Client: What surface of the target does this minibinder cover?

Consultant: A patch of strands and loops on a TfoX N-terminal domain-containing protein from Bacteroidota, where aromatic side chains and methionines lie among lysines. All structures and binding changes here are computed predictions, not measurements.

Client: The target sequence is: MTEQESLFNSIGEKLGEKSQMFGKPCYKVNKKAFACFFQNAMVFKLTDEAHKKALSLDGSQLFDPSGKGRAMKEWVQVPFDYKEQWKGFAEKALEYVGDR

The 93-residue starting binder is: HLSLVELLDELIEMFEEIVENDPDLSKRDKRRALRSYRKVVRKEKRIAKKNGGTLSKKDKDDLAAGAIVIQAEFEIDTNKEFNKLFKKILSFN

Predicted starting complex, target first:
């Protein structure tokens, strides 16, 4: 298991239930995914200021798993370079998805 | 044992059951999710038929990426049996 995935799991295990999103690891609250692991980065479902903050990070992007410019509006992929912020974004994602 | 094409057909059927039984999806969103999912899987099914019943790693990655987008957009909760089938398809030789 890579350092990236190990950190993802250590964060997610404290926050939600481990699951899969079409064969990719994710964490869920009330059966809804709030974070997933994709290409050695964490991806978070965010809104408001957390969304703006995550997108402001150099190298972060709206989640576009196909790579064909069809990015999702609420999911932000944040590279491992910002691993110290991963827990905070995961907590905001949990709050957003869990409050609905 | 099933061929890759047969596994892809089974994947569509299981996804249809999951979506139709989802209590949080509107009738419109059920229709949209199913239409989008069928499009993604049927594309890979066509490729598999042209390639002797197999998919390349890139084609499997495209399938997974398309499926992830649909699950995330519509917030679809898949079950253990569906996830097992999907992993079997991604590992198919």
């Amino acid at each position: 298991m890579t350092e990236q995935e190990s950190l993802f799991n250590s964060i997610g295990e404290k926050l939600g239930e481990k699951s899969q999103m079409f064969g990719k690891p994710c964490y869920k609250v009330n059966k809804k995914a709030f974070a997933c692991f994709f290409q050695n980065a964490m991806v978070f479902k965010l809104t408001d200021e957390a969304h703006k903050k995550a997108l402001s990070l150099d190298g972060s992007q709206l989640f576009d798993p196909s790579g064909k410019g069809r990015a999702m509006k609420e999911w932000v992929q944040v590279p491992f370079d910002y691993k110290e912020q991963w827990k905070g974004f995961a907590e905001k994602a949990l709050e957003y998805v869990g409050d609905r | 044992h099933l061929s890759l094409v047969e596994l892809l057909d089974e994947l569509i059927e299981m996804f249809e059951e999951i979506v139709e039984n989802d209590p949080d999806l509107s009738k419109r969103d059920k229709r949209r999710a199913l239409r989008s999912y069928r499009k993604v899987v049927r594309k890979e099914k066509r490729i598999a038929k042209k390639n002797g019943g197999t998919l390349s790693k890139k084609d499997k990655d495209d399938l997974a990426a398309g499926a992830i987008v649909i699950q995330a957009e519509f917030e679809i909760d898949t079950n253990k049996e569906f996830n097992k089938l999907f992993k079997k398809i991604l590992s198919f030789n």

Each mutant is compared with the reference, the best design so far. What does K87->R do?

Consultant: Binder K87 is in helix 4, with unknown contacts because the starting design cannot be placed reliably on the target. Predicted binding is about the same. Exchanging one positive side chain for another leaves the placement unresolved.

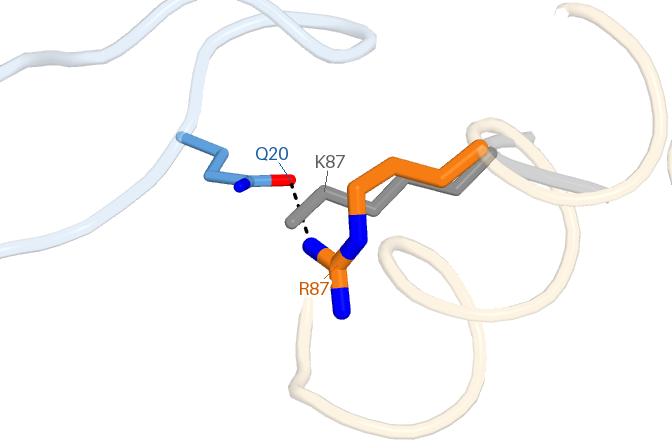
Binder edit K87->R, with the old side chain in gray, the new one in orange and target Q20 in blue. In every panel, a dashed line is a polar contact in that particular model; the discussion ignores those that don't recur across predictions.

Client: And E75->I, in a binder loop?

Consultant: The glutamate's partners are likewise unknown. This mutant is predicted to bind more weakly. It has no reliable placement either, so contacts cannot explain the loss.

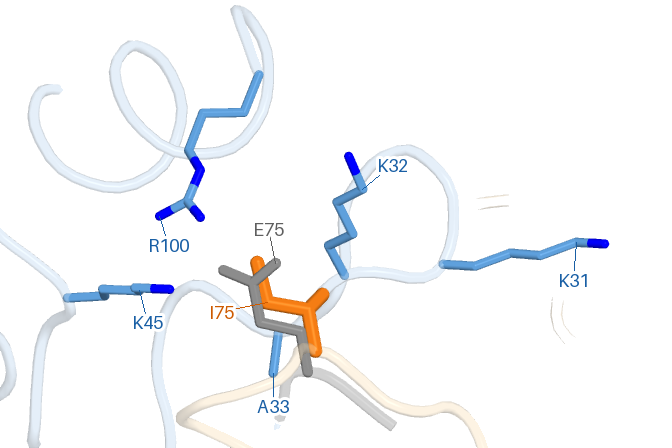
E75->I beside target K32, K45 and R100.

Client: What about A64->Q, in helix 3?

Consultant: The alanine has no assignable contacts. The modelled interface improves, and this mutant becomes the reference. The binder now takes a defined position, with Q64 hydrogen-bonding to the backbone of target F22 and resting against target K24. The longer, polar side chain probably supplies an anchor that alanine cannot.

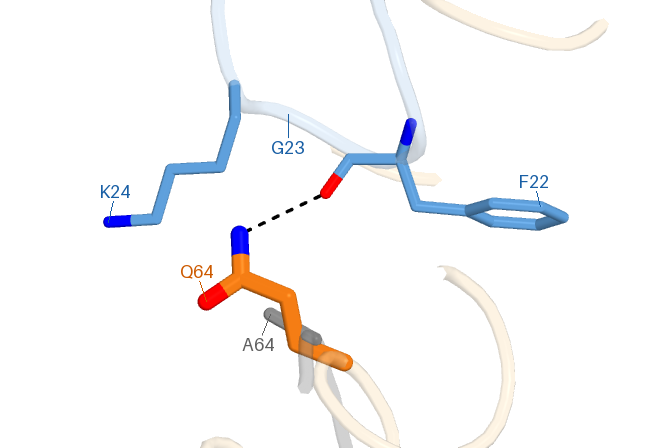
A64->Q with target F22, G23 and K24.

Client: How does E75->V fare?

Consultant: In the reference, binder E75 forms salt bridges with target K45 and R100, and lies against target K32 with a backbone hydrogen bond. Valine is predicted to weaken binding greatly. The defined placement disappears, probably because a short, nonpolar side chain cannot pair with this positive cluster.

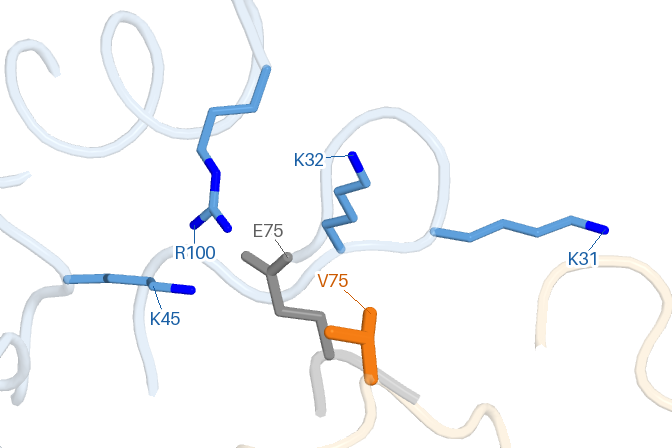
E75->V among target K31, K32, K45 and R100.

Client: Suppose E73->L and D77->Y come together?

Consultant: Binder E73, in helix 3, grazes target M72, while loop residue D77 forms a salt bridge with target K28 and touches target K31. The modelled interface deteriorates sharply, leaving no dependable placement. Losing the aspartate's charge is a plausible cause, but neither edit is isolated.

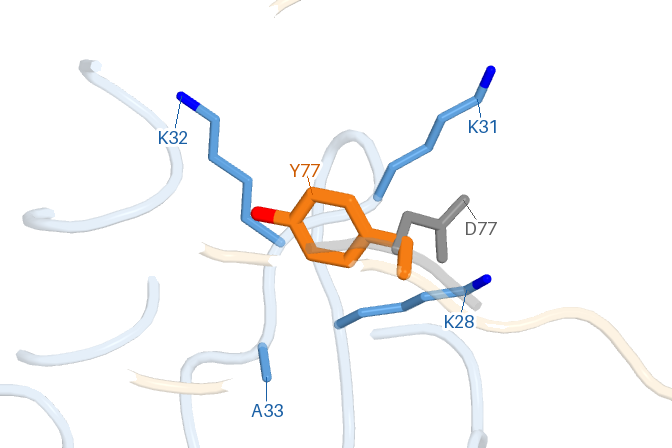
D77->Y near target K28, K31 and K32.

Client: What happens with F92->Y?

Consultant: Binder F92, in the terminal loop, makes no consistent target contact. The modelled interaction is essentially unchanged. Tyrosine finds no steady partner either, so its hydroxyl presumably lies outside the interface.

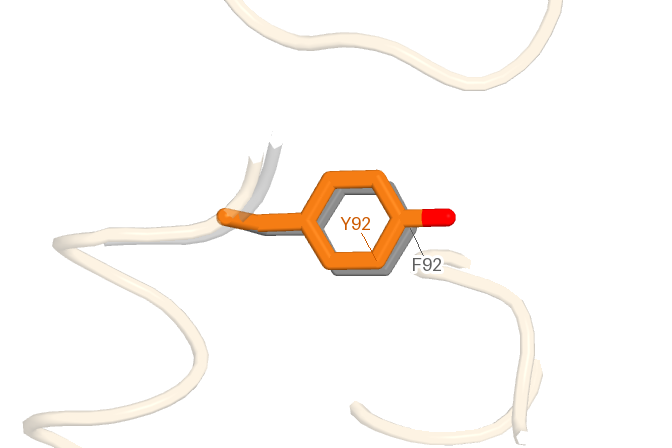
F92->Y, with no target residue near enough to draw.

Client: And V69->I, in helix 3?

Consultant: The valine rests on target P65. Predicted binding stays level, so the reference keeps valine. Isoleucine meets the same proline, and its extra carbon appears to add little here.

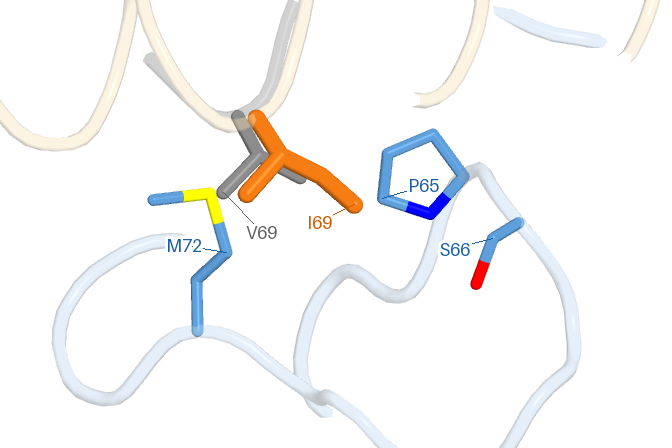
V69->I with target P65, S66 and M72.

Client: What does N83->E do in helix 4?

Consultant: The asparagine lies against target Q20. The edit makes no appreciable difference to predicted binding. Glutamate touches target Q20 and F22 and hydrogen-bonds to the target backbone at F22 and G23, while binder E75 loses its packing against target K32. The gains and the loss may cancel.

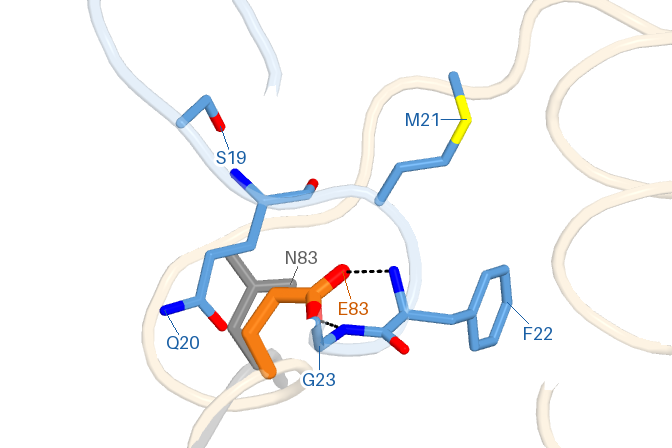
N83->E alongside target Q20, F22 and G23.

Client: How about E73->Q?

Consultant: Binder E73 only brushes target M72. The modelled interface is about as good as before. Glutamine keeps that glancing contact, though binder D24 and E75 stop packing against target K32. The charge at position 73 seems dispensable.

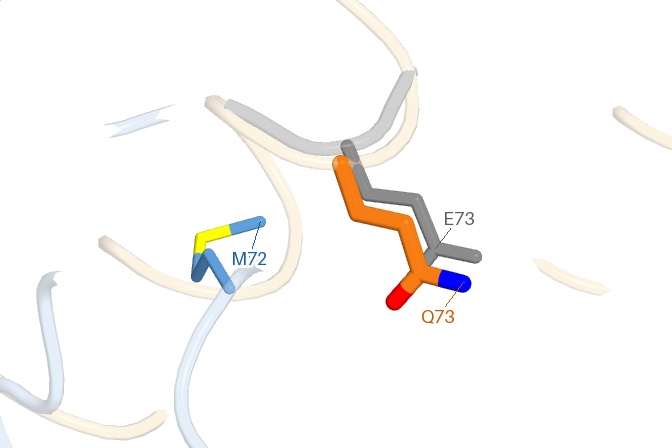
E73->Q next to target M72.

Client: And A65->D, in helix 3?

Consultant: The alanine sits against target P65 and S66. The modelled interaction gets weaker, and the binder's position becomes uncertain. Aspartate probably brings bulk and an unpaired charge into a close fit.

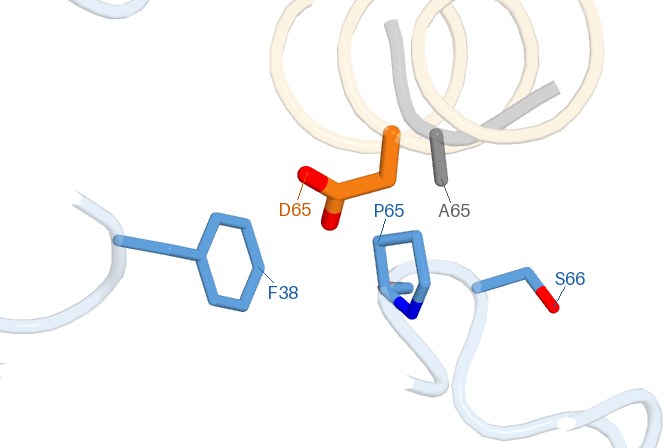
A65->D facing target F38, P65 and S66.

Client: What comes of Q64->W?

Consultant: Binder Q64 hydrogen-bonds to the target's F22 backbone and touches its K24. The mutant is predicted to bind more weakly. Tryptophan spreads over target F22, K24, F38, F63 and P65 but loses that bond. Binder T78 and N83 gain contacts with target F22, while binder Y37 and V69 lose theirs with target F22 and P65, respectively. The large ring may unsettle its neighbours.

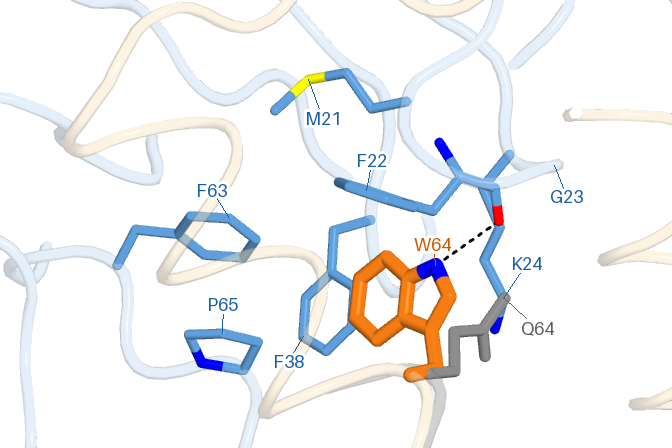
Q64->W amid target F22, K24, F38, F63 and P65.

Client: And A67->I, also in helix 3?

Consultant: The alanine touches target F22. Predicted binding becomes far weaker, with no trustworthy placement. There is probably too little room beside the target's ring for a branched side chain.

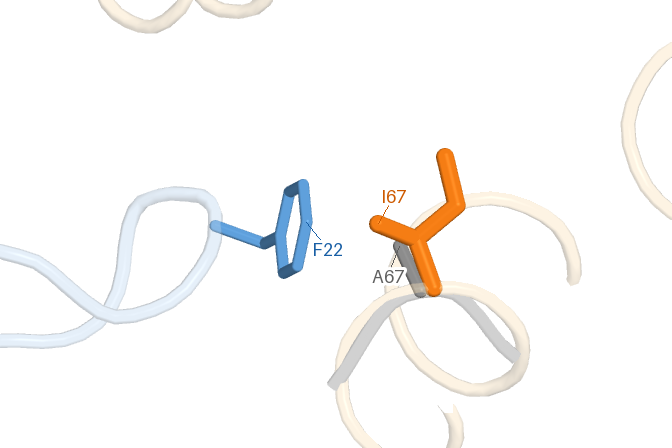
A67->I beside target F22.

Client: What about Y37->F, in helix 2?

Consultant: The tyrosine also lies against target F22. This mutant is predicted to bind much more tightly and becomes the reference. Phenylalanine keeps the contact, although binder Q71 loses a hydrogen bond to the target's F22 backbone. The contacts do not explain the gain, but removing a hydroxyl may spare the cost of burying a polar group.

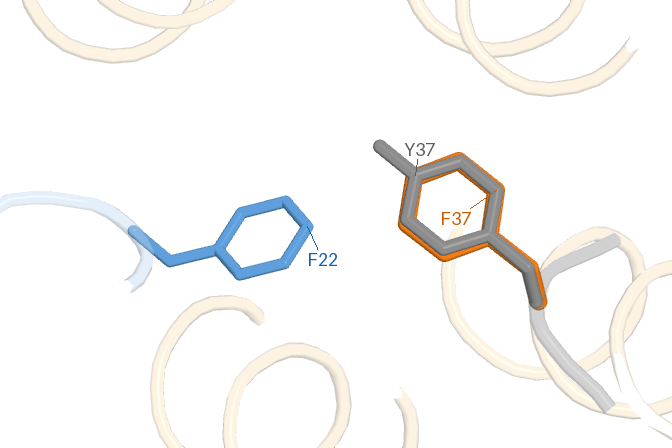
Y37->F with target F22.

Client: How do V69->I and K87->Q do as a pair?

Consultant: Binder V69 touches target P65, and binder K87 leans on target Q20. The modelled interaction gets much stronger, and both edits are carried forward. The isoleucine reaches target R70 as well as P65, and the glutamine hydrogen-bonds to target Q20. That bond is a tempting explanation, since V69->I alone changes little, but that comparison uses an earlier reference, so the credit stays with the pair.

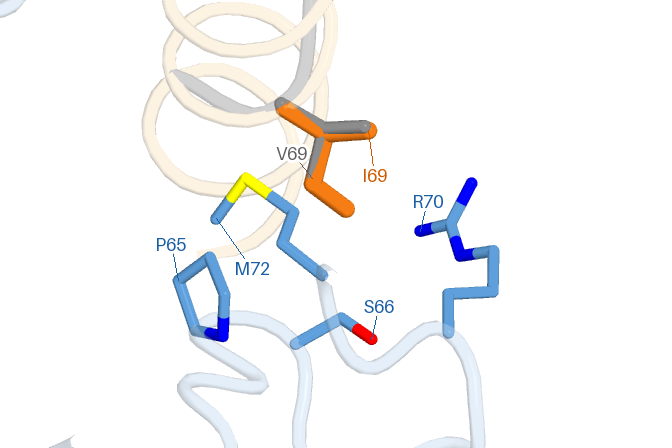
V69->I near target P65, S66, R70 and M72.

Client: And A65->V with Q71->E, both in helix 3?

Consultant: The alanine meets target P65 and S66, and the glutamine meets target M21 and F22. Together the edits are predicted to weaken binding severely. Both positions keep their partners, and binder E71 forms a salt bridge with target K28 while binder D77 loses its own. Binder T78 gains contact with target F22, but binder I68 leaves target P65. Crowding by valine or competition between the acids could be responsible.

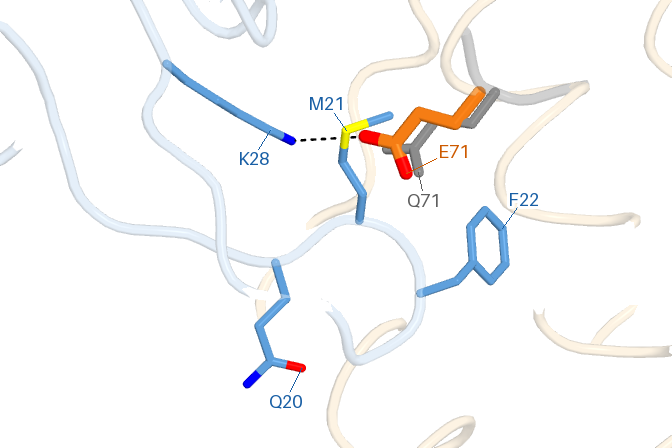
Q71->E with target M21, F22 and K28.

Client: What does F82->I do in helix 4?

Consultant: The phenylalanine contacts target F22. The modelled interface improves, making this the reference. Isoleucine keeps that contact, binder T78 joins it, and binder T78 and N83 hydrogen-bond to the target's Q20 backbone, though binder D24 loses a salt bridge with target K32. The smaller side chain may let the neighbouring loop settle closer.

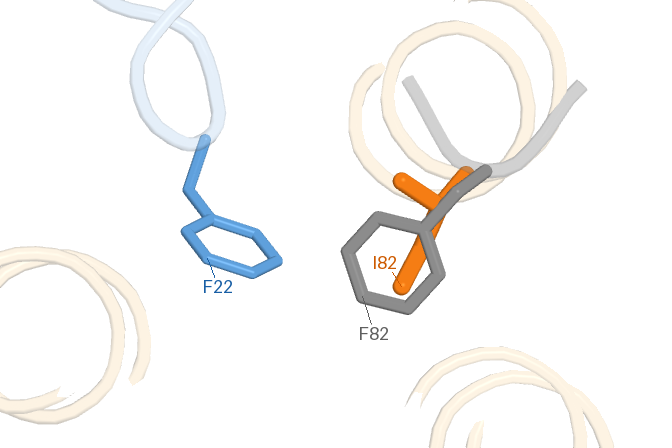
F82->I next to target F22.

Client: And Q64->M?

Consultant: Binder Q64 still bonds to the target's F22 backbone and touches its K24. Methionine is predicted to weaken binding. It retains the lysine contact but not the hydrogen bond, and binder N83 loses its bond to the target's Q20 backbone. With alanine and tryptophan also ranking below glutamine, the amide is probably what matters.

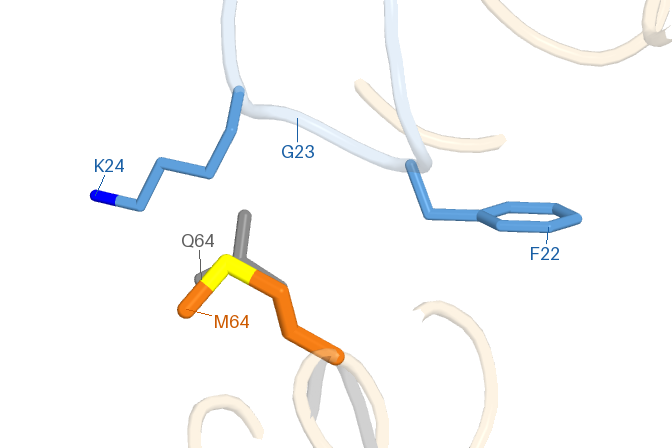
Q64->M beside target F22, G23 and K24.

Client: Which design is best overall?

Consultant: The one carrying Y37->F, A64->Q, V69->I, F82->I and K87->Q, which is predicted to bind far more tightly than the start, with a confidently modelled interface. Its sequence is: HLSLVELLDELIEMFEEIVENDPDLSKRDKRRALRSFRKVVRKEKRIAKKNGGTLSKKDKDDLQAGAIIIQAEFEIDTNKEINKLFQKILSFN

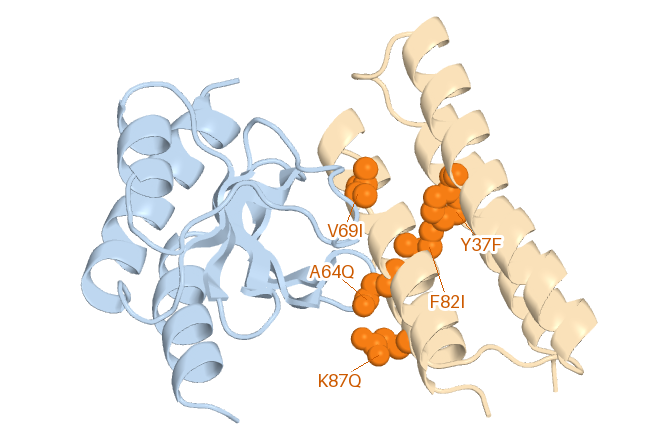
The final complex, with the target in pale blue, the binder in pale orange and side chains that differ from the start as orange spheres.

Client: So what does this target want from a binder?

Consultant: The predictions favor a largely nonpolar pocket around target F22, lined by binder F15, F37, A67, I82 and F86. Phenylalanine is preferred to tyrosine at 37, and isoleucine to phenylalanine at 82. Nearby, binder A65, I68 and I69 cover target P65.

They also favor hydrogen bonds at the pocket's rim, from binder Q64 to the target's F22 backbone and from binder T78, N83 and Q87 to target Q20. Acidic loop residues suit the positive flank, with binder E75 facing target K32, K45 and R100, and binder D77 facing target K28, although the edits at 77 and to glutamine at 87 appear only in pairs.

On the binder, the predictions argue against nonpolar replacements at 64 or 75, extra bulk at 67 and aspartate at 65. They favor side chains that fit the space and match their partner's chemistry over those that simply touch more of the target.